The target is a DUF4240 domain-containing protein from Listeriaceae, possibly one domain of a longer chain; DUF marks a domain of unknown function. All structures and effects on binding described here are inferred by computation, not observed in experiments.

Target sequence: MHKQKFWKIIHTCVKRSKGDIELYEEQLEKQLNKLTIDNLIKWQLIFDEYHELSKSERLWAAAYLLNDGASDDGFDYFRAWLISHGEDIFLKVVADPDMLGTLISADIETLDEDFLGEFEEIMYVASYVYAEKTGDDDDEQFFNACEQFALTDHEKKEISQDVKLPEALDWDEDSNLALIFPQIAALKGEDA

The site is mostly helical and strongly acidic. E22, E25 and E29 line one part, D73 sits near Y77 in another, and E120, E121, E140 and E147 add further negative charge. Between them lie aromatic residues, notably Y124, Y128 and F143, while D114, E118 and D139 sit in loops.

The binder is a 64-residue minibinder that meets this surface mainly through its helices 2 and 3.

Starting design: MTLDLTFDEALAIGERQADLVPDASPMQQRRVVPRYFDGLREEFGPEAVSRRNRARVMVRLKQR

The predicted pose of the binder on its target:
């Protein structure tokens, strides 16, 4: 399991789900069921690496504006949602968060809350597949396996070199985020 | 006051919350649970439901 196959699986889910969150989860389950247990664990480790490396204050502020608030947990689900859109959207938005307003405008009709701005469920699908493959009654085995596995230094470097973080931002809940993120603000105004 | 749910306690709460929306799809029934847990974490702190136990509850609800 390498990053190229990781993104190929995500890309298949994007194409086949057609913007439906339930179809996305079902398709991801189908794709992950084709993997060996070792490759399923590696898939999750690659997901977690991209997810951790994507953190920035500027991206958090963009999530706050899009979702009308973003706790630590909400920001985790927002970054998971970005990964679910595929490599190109994920890397571009992480590097320049306001591009989100341009890159998702075609999907605006599906913004009726079910698949906009947060996708916590994607974080669990590998766990669902592991439990199905093993018959695991103890829900901790997959988490323990992921903790015991590690990406090699080479694999981590290949992932980290892809991820470019945006410029720093000093912000709080009183900041005028619509001025900082005019493209995201324009998207939200069309929904009002 | 602090709240620190065990896995079994979190699962029992999660099952009750999912059962309150019996007409929702299986995925939508599961989705109400983390929203309820977010409320507990907001009121009682992040220790109220650990991220590990939250994930374990979601796996169990998927298997129902």

In the modelled complex, helix 2 supplies M27, R30, R31, P34, D38 and R41. Helix 3 supplies R51, R52, R54, A55, R56, M58, V59, R60 and K62. Each variant below changes the working design, which is the best design so far.

### Variant 1: R31->N

R31 sits on helix 2 of the binder. It hydrogen-bonds to the backbone of the target's D114, and it packs against and forms a salt bridge with the target's E121. The replacement is polar but shorter and uncharged.

The variant is predicted to be strongly deleterious, so R31 stays. The model finds no placement of N31 it can trust, so the new contacts are unknown. A likely reason is the lost positive charge beside acidic E121.

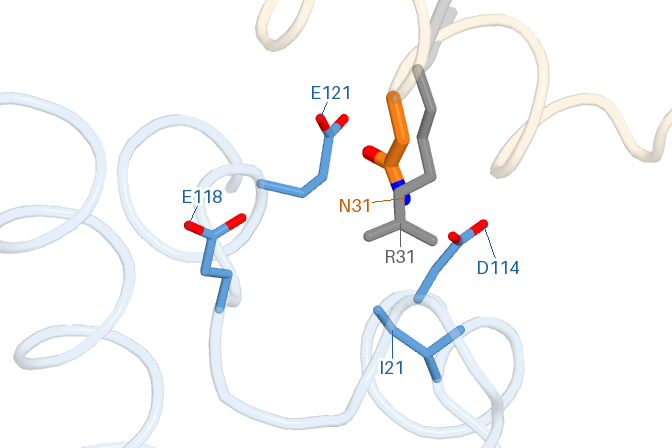
Close-up of R31->N, with the old side chain in gray, the new one in orange and the target's I21, D114, E118 and E121 in blue. The close-ups each come from a single predicted structure, whose polar contacts are dashed; the text follows the consensus of the predictions, so the two can differ.

### Variant 2: R30->E

R30, the neighbor on helix 2, forms a salt bridge with the target's E25. The replacement reverses its charge.

By the model, this variant is far less likely to bind, and the working design is unchanged. Again no reliable pose emerges. Like charges repel, so a glutamate facing E25 is a plausible cause.

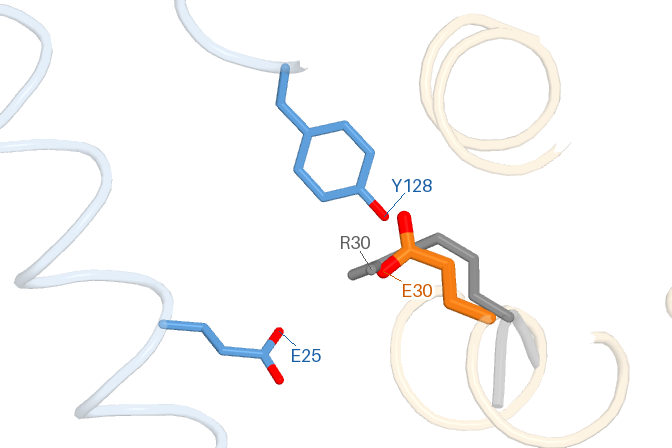
Close-up of R30->E with the target's E25 and Y128.

### Variant 3: M27->H and R51->L

M27, at the start of helix 2, packs against the target's I21, E22, E25 and E121. R51, on helix 3, forms salt bridges with the target's D73 and D76. One replacement swaps a flexible hydrophobic side chain for a polar ring; the other removes a charge.

The pair underperforms in silico by a wide margin and is not kept. H27 still packs on I21 and E22 but loses E25 and E121, while L51 makes only faint contact near D73, D76 and Y77. The pose shifts too, and the binder's R31 and R56 lose packing. Weaker packing and a missing charge could both contribute, but the variant cannot separate them.

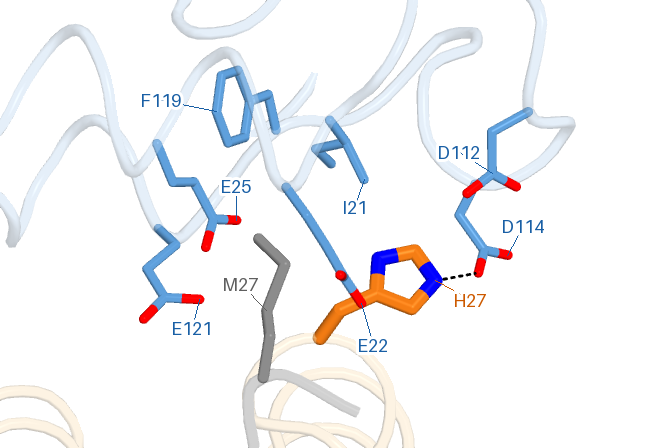
Close-up of M27->H with the target's I21, E22, E25, D112, D114, F119 and E121.

### Variant 4: M58->L

M58, on helix 3, packs against the target's Y124. Leucine is also hydrophobic, but it is branched and less flexible.

This variant is predicted to be deleterious, though not drastically, and M58 remains. L58 still packs on Y124, while the binder's M27 loses its packing on E121. The difference in side-chain shape may matter, but these contacts explain the drop only weakly.

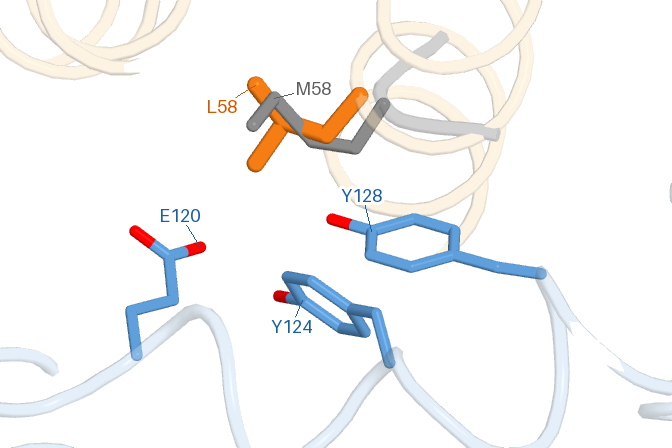
Close-up of M58->L with the target's E120, Y124 and Y128.

### Variant 5: R30->K and D38->E

R30 pairs with the target's E25. D38, further along helix 2, lies close to the target's D73, a neighbor of like charge. Both replacements keep their charge: one exchanges arginine for lysine, the other lengthens an acid.

The model rates the pair far less likely to bind, and neither replacement is carried forward. K30 keeps the salt bridge with E25. E38 hydrogen-bonds to S71 and packs on D73, and the binder's R35 and R54 gain salt bridges with E118 and D73. M27, however, loses its packing on E25 and E121. The contact changes are mixed and do not account for so large a fall.

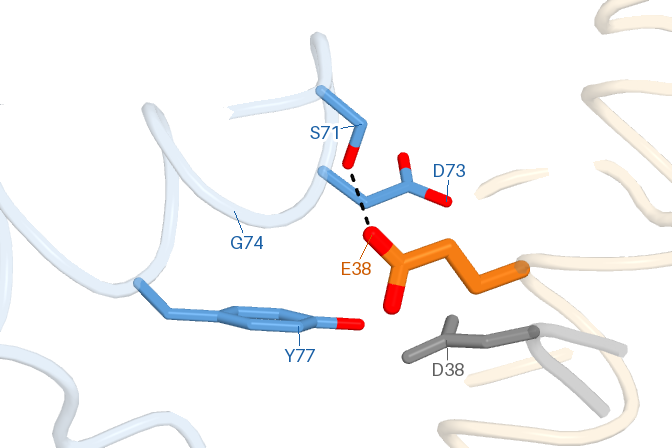
Close-up of D38->E with the target's S71, D73, G74 and Y77.

### Variant 6: R51->A and M58->Y

R51 forms salt bridges with the target's D73 and D76, and M58 packs on the target's Y124. The replacements trim the first side chain to a methyl group and make the second aromatic.

Together they are predicted to be neutral, and the working design stays as it is. A51 has only slight contact with Y124. Y58 packs on E121 and Y124 and hydrogen-bonds to E25, while the binder's K62 gains a salt bridge with E25. These new contacts may offset the lost arginine pairing.

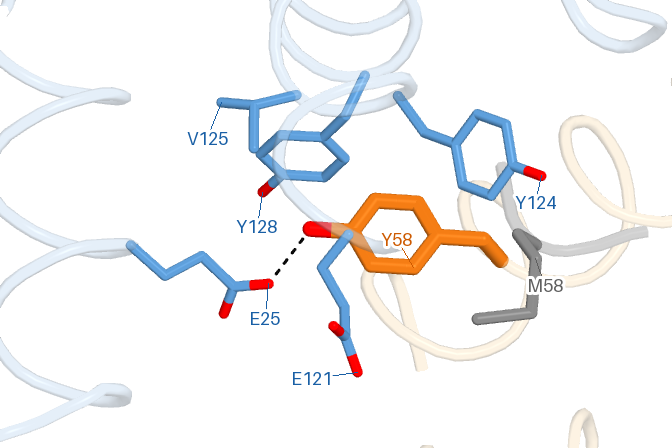
Close-up of M58->Y with the target's E25, E121, Y124, V125 and Y128.

### Variant 7: P34->Y and R54->V

P34, on helix 2, packs on the target's E120. R54, on helix 3, hydrogen-bonds to the target's Y77 and forms a salt bridge with E120. The first replacement brings a large aromatic ring with a hydroxyl; the second swaps a charge for a small hydrophobic group.

This variant outperforms the working design in silico, so both replacements are carried forward. Y34 packs on E120, E121 and Y124 and hydrogen-bonds to E121 and Y128; V54 has only slight contact with Y124. The binder's R30 now pairs with E121 instead of E25, and R31 loses its own contacts with E121. Y34's wider contact is one possible reason, but the gain belongs to the pair.

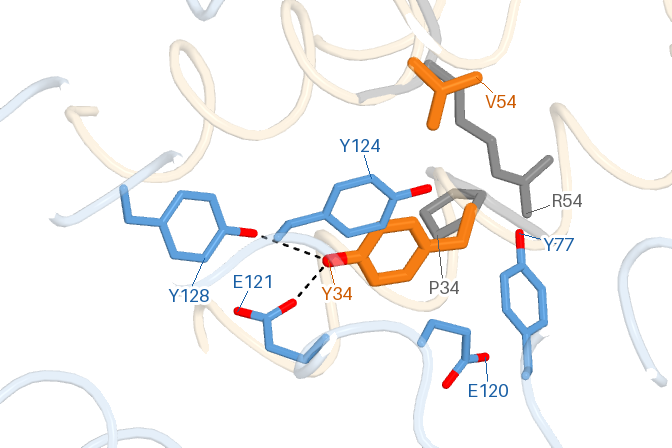
Close-up of P34->Y and R54->V with the target's Y77, E120, E121, Y124 and Y128.

### Variant 8: F7->A and R51->G

F7, on helix 1, has no lasting contact with the target. R51 still forms salt bridges with D73 and D76. Both replacements remove nearly everything beyond the backbone.

The model sees no real difference in binding, and neither replacement is kept. A7 and G51 make no lasting contact with the target. Elsewhere, the binder's R30 returns to E25 and R31 to E121. Those restored charge pairs may compensate for the loss at R51.

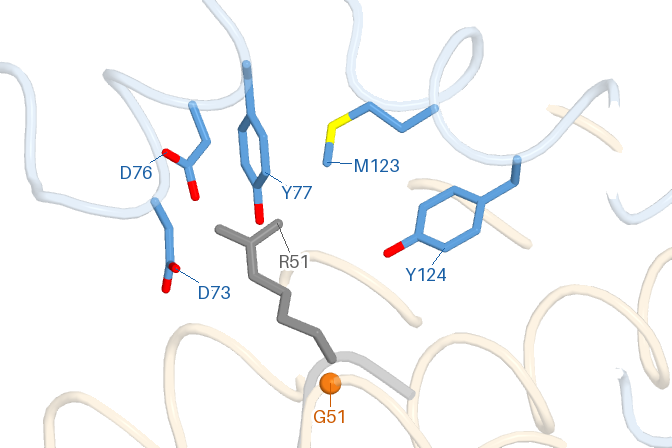
Close-up of R51->G with the target's D73, D76, Y77, M123 and Y124.

### Variant 9: K62->F

K62, near the end of helix 3, forms a salt bridge with the target's E29 and packs on Y128. The replacement is aromatic and uncharged.

It is predicted to be strongly deleterious, and K62 stays. F62 finds no lasting contact with the target, and the binder's M58 stops packing on Y124. The likely reason is the loss of a positive charge next to E29, which a phenyl ring cannot replace.

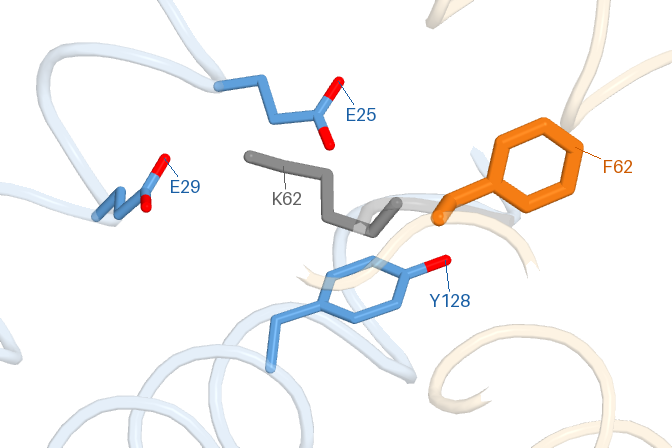
Close-up of K62->F with the target's E25, E29 and Y128.

### Variant 10: K62->V

The same K62, with its salt bridge to E29 and packing on Y128, now gives way to a smaller, branched hydrophobic residue.

The variant is less likely to bind, by the model, and the working design stands. V62 does keep the packing on Y128, but the salt bridge with E29 is gone. Here too, the missing charge is a reasonable explanation.

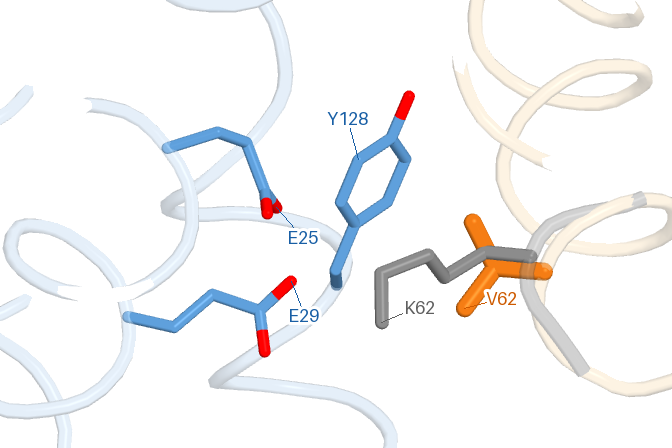
Close-up of K62->V with the target's E25, E29 and Y128.

### Variant 11: R30->Y and R51->N

In the working design, R30 forms a salt bridge with the target's E121 and hydrogen-bonds to Y128, while R51 pairs with D73 and D76. Both replacements are polar and uncharged.

This pair underperforms in silico by a large margin and is set aside. Y30 has no lasting contact with the target, and N51 only grazes Y124. Losing two positive charges on an acidic surface probably hurts, though the shares of the two replacements are unknown.

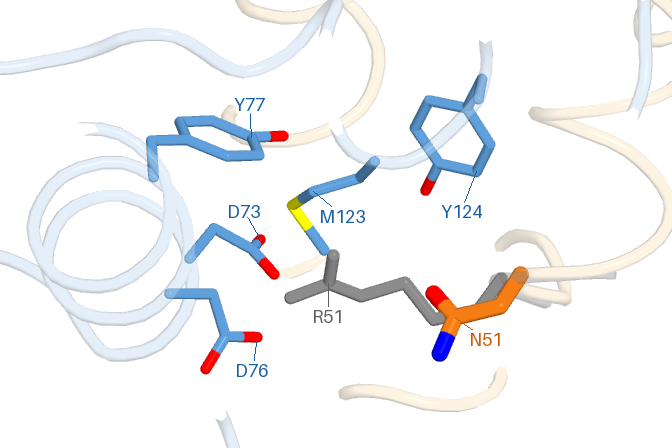
Close-up of R51->N with the target's D73, D76, Y77, M123 and Y124.

### Variant 12: R31->L and M58->Y

R31 now hydrogen-bonds to the backbone of the target's D114 and E118 and forms a salt bridge with E120, on which it also packs. M58 packs on Y124 and Y128. The replacements make one position hydrophobic and the other aromatic.

A large predicted loss follows, and both original residues stay. No dependable pose is available. Since M58->Y was neutral alongside R51->A, the uncharged L31 is the likelier culprit, but this variant does not prove it.

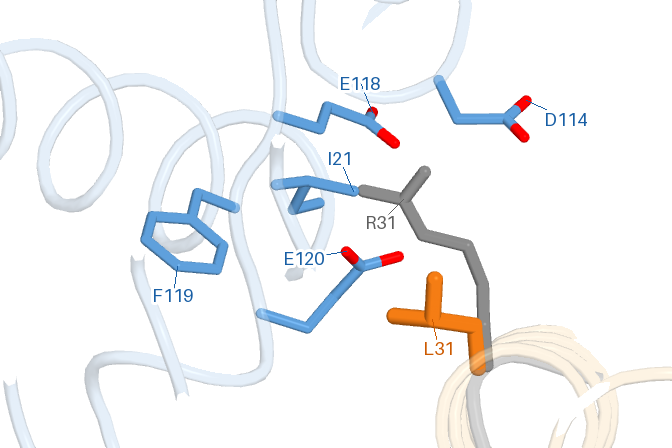
Close-up of R31->L, laid onto the earlier design's pose, with the target's I21, D114, E118, F119 and E120.

### Variant 13: R30->K

R30 pairs with the target's E121 and hydrogen-bonds to Y128. Here lysine replaces it alone.

The replacement is predicted to be neutral, so R30 is retained. K30 packs on E121 and keeps a salt bridge with it. The binder's D38 loses its contacts with Y77, while R51 gains contacts with Y124. Preserving the positive charge probably explains the tolerance.

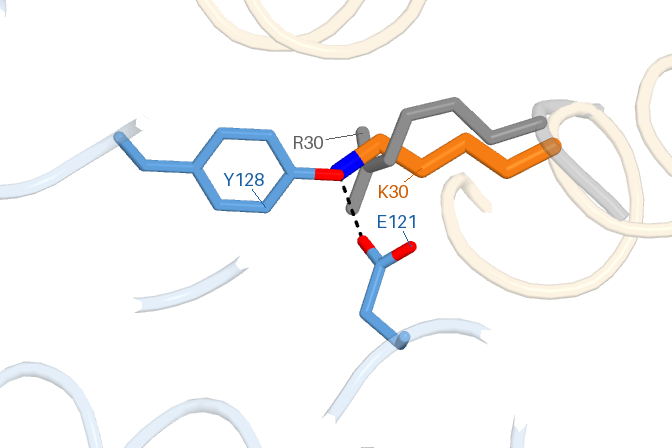
Close-up of R30->K with the target's E121 and Y128.

### Variant 14: M58->K and K62->I

M58 packs on the target's Y124 and Y128; K62 forms a salt bridge with E29 and packs on Y128. The replacements put a charge at the first position and remove one from the second.

By the model, the variant is far less likely to bind, and it is rejected. Its pose is too uncertain to read contacts from. The lost charge at 62 fits the earlier results there, but any effect of K58 remains unseparated.

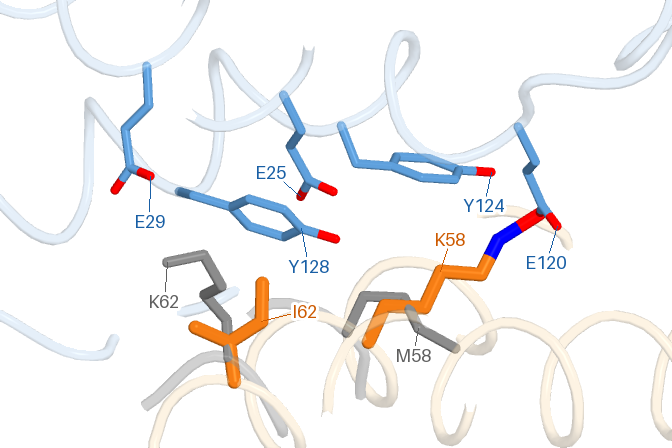
Close-up of M58->K and K62->I with the target's E25, E29, E120, Y124 and Y128.

### Variant 15: R31->W and A55->M

R31 makes its backbone hydrogen bonds to the target's D114 and E118 and its salt bridge with E120. A55, on helix 3, packs on Y124 and F143. Both replacements are bulkier at their tips or overall, and W31 is uncharged.

The pair is predicted to be strongly deleterious; the working design is kept. The model offers no trustworthy pose. Loss of charge at 31 may contribute, as may crowding at 55, and the two cannot be told apart.

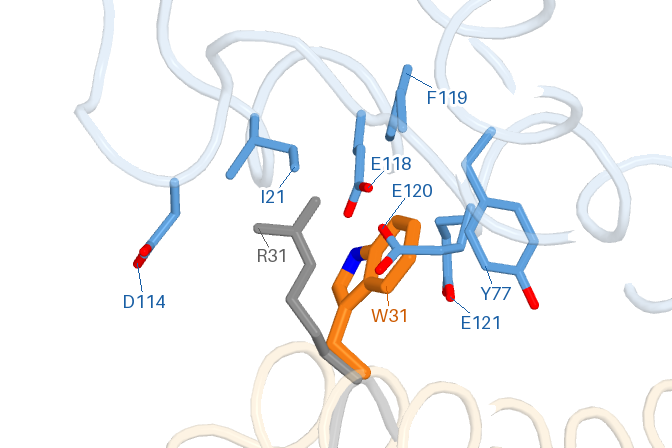
Close-up of R31->W, laid onto the earlier design's pose, with the target's I21, Y77, D114, E118, F119, E120 and E121.

### Variant 16: R51->A

R51 forms salt bridges with the target's D73 and D76. Alanine replaces it, this time alone.

The outcome is predicted to be neutral, and R51 stays. A51 has only slight contact with F143, while the binder's Q63 gains packing on D137. The salt bridges at 51 therefore seem to add little to predicted binding.

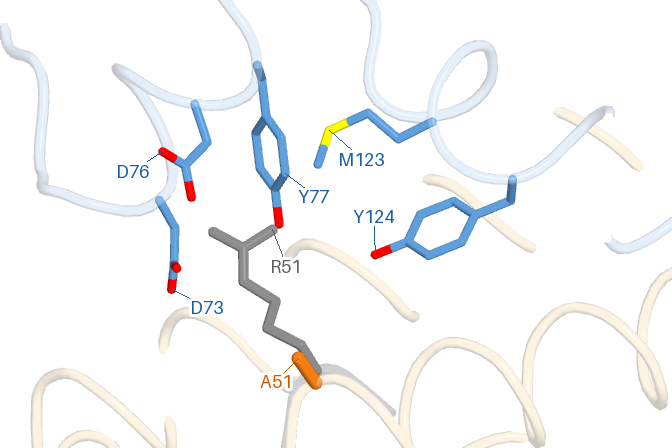
Close-up of R51->A with the target's D73, D76, Y77, M123 and Y124.

### Variant 17: Y34->A

Y34 packs on the target's E120, E121 and Y124 and hydrogen-bonds to E121 and Y128. The replacement removes the ring and hydroxyl, leaving a methyl group.

This variant outperforms the working design in silico and becomes the new one. A34 barely meets E120, but the binder's R30 now pairs with E25 and R31 with E121. R51 exchanges its salt bridge with D73 for a hydrogen bond to Y124. A smaller side chain may leave the arginines freer to pair with the acids.

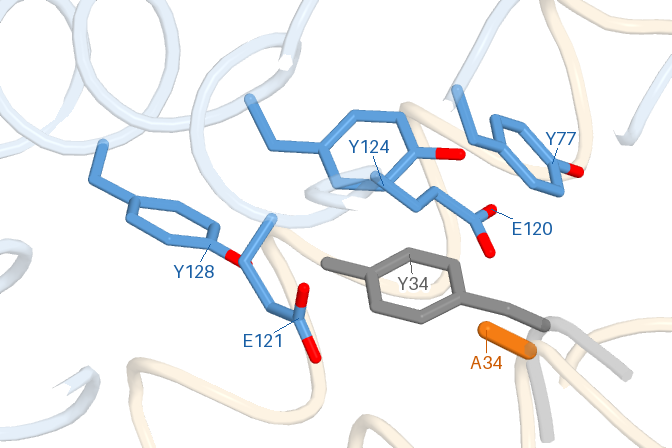
Close-up of Y34->A with the target's Y77, E120, E121, Y124 and Y128.

### The final design

The last variant is the best overall, and its predicted advantage over the starting design is large. It differs from the start by P34->A and R54->V.

Final design: MTLDLTFDEALAIGERQADLVPDASPMQQRRVVARYFDGLREEFGPEAVSRRNVARVMVRLKQR

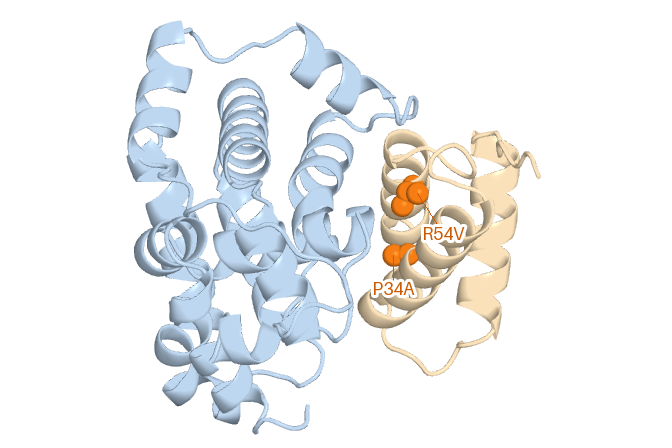
The whole final complex, with the target in pale blue, the binder in pale orange and the side chains that differ from the start as orange spheres.

### What this target wants from a binder

The predictions favor positive charge placed against the target's acids. Position 31 calls for arginine: N alone is strongly unfavorable, and L and W fail in pairs. Position 30 accepts arginine or lysine, though lysine fails alongside D38->E; glutamate there is strongly unfavorable. Position 62 wants lysine, which combines charge for E29 with packing on Y128. Valine keeps the packing and still loses ground.

Position 58 favors methionine against Y124 and Y128. Leucine is worse, and tyrosine is neutral only in company with R51->A. Position 34 favors a small side chain, since alanine beats tyrosine, but alanine is never compared directly with the original proline. The benefit of V54 is likewise never isolated.

Not every salt bridge matters equally. Position 51 tolerates alanine, and glycine in a pair, despite its acidic neighbors. The failures involving M27->H, D38->E and A55->M all come in pairs, so keeping M27, D38 and A55 is cautious advice, not an established rule. R41, R52, R56 and V59 also contact the target in the final model, but no replacement tests them.

Above all, avoid acidic or uncharged side chains where arginine or lysine faces the target's glutamates at 30, 31 and 62, and do not judge a replacement by its number of contacts alone.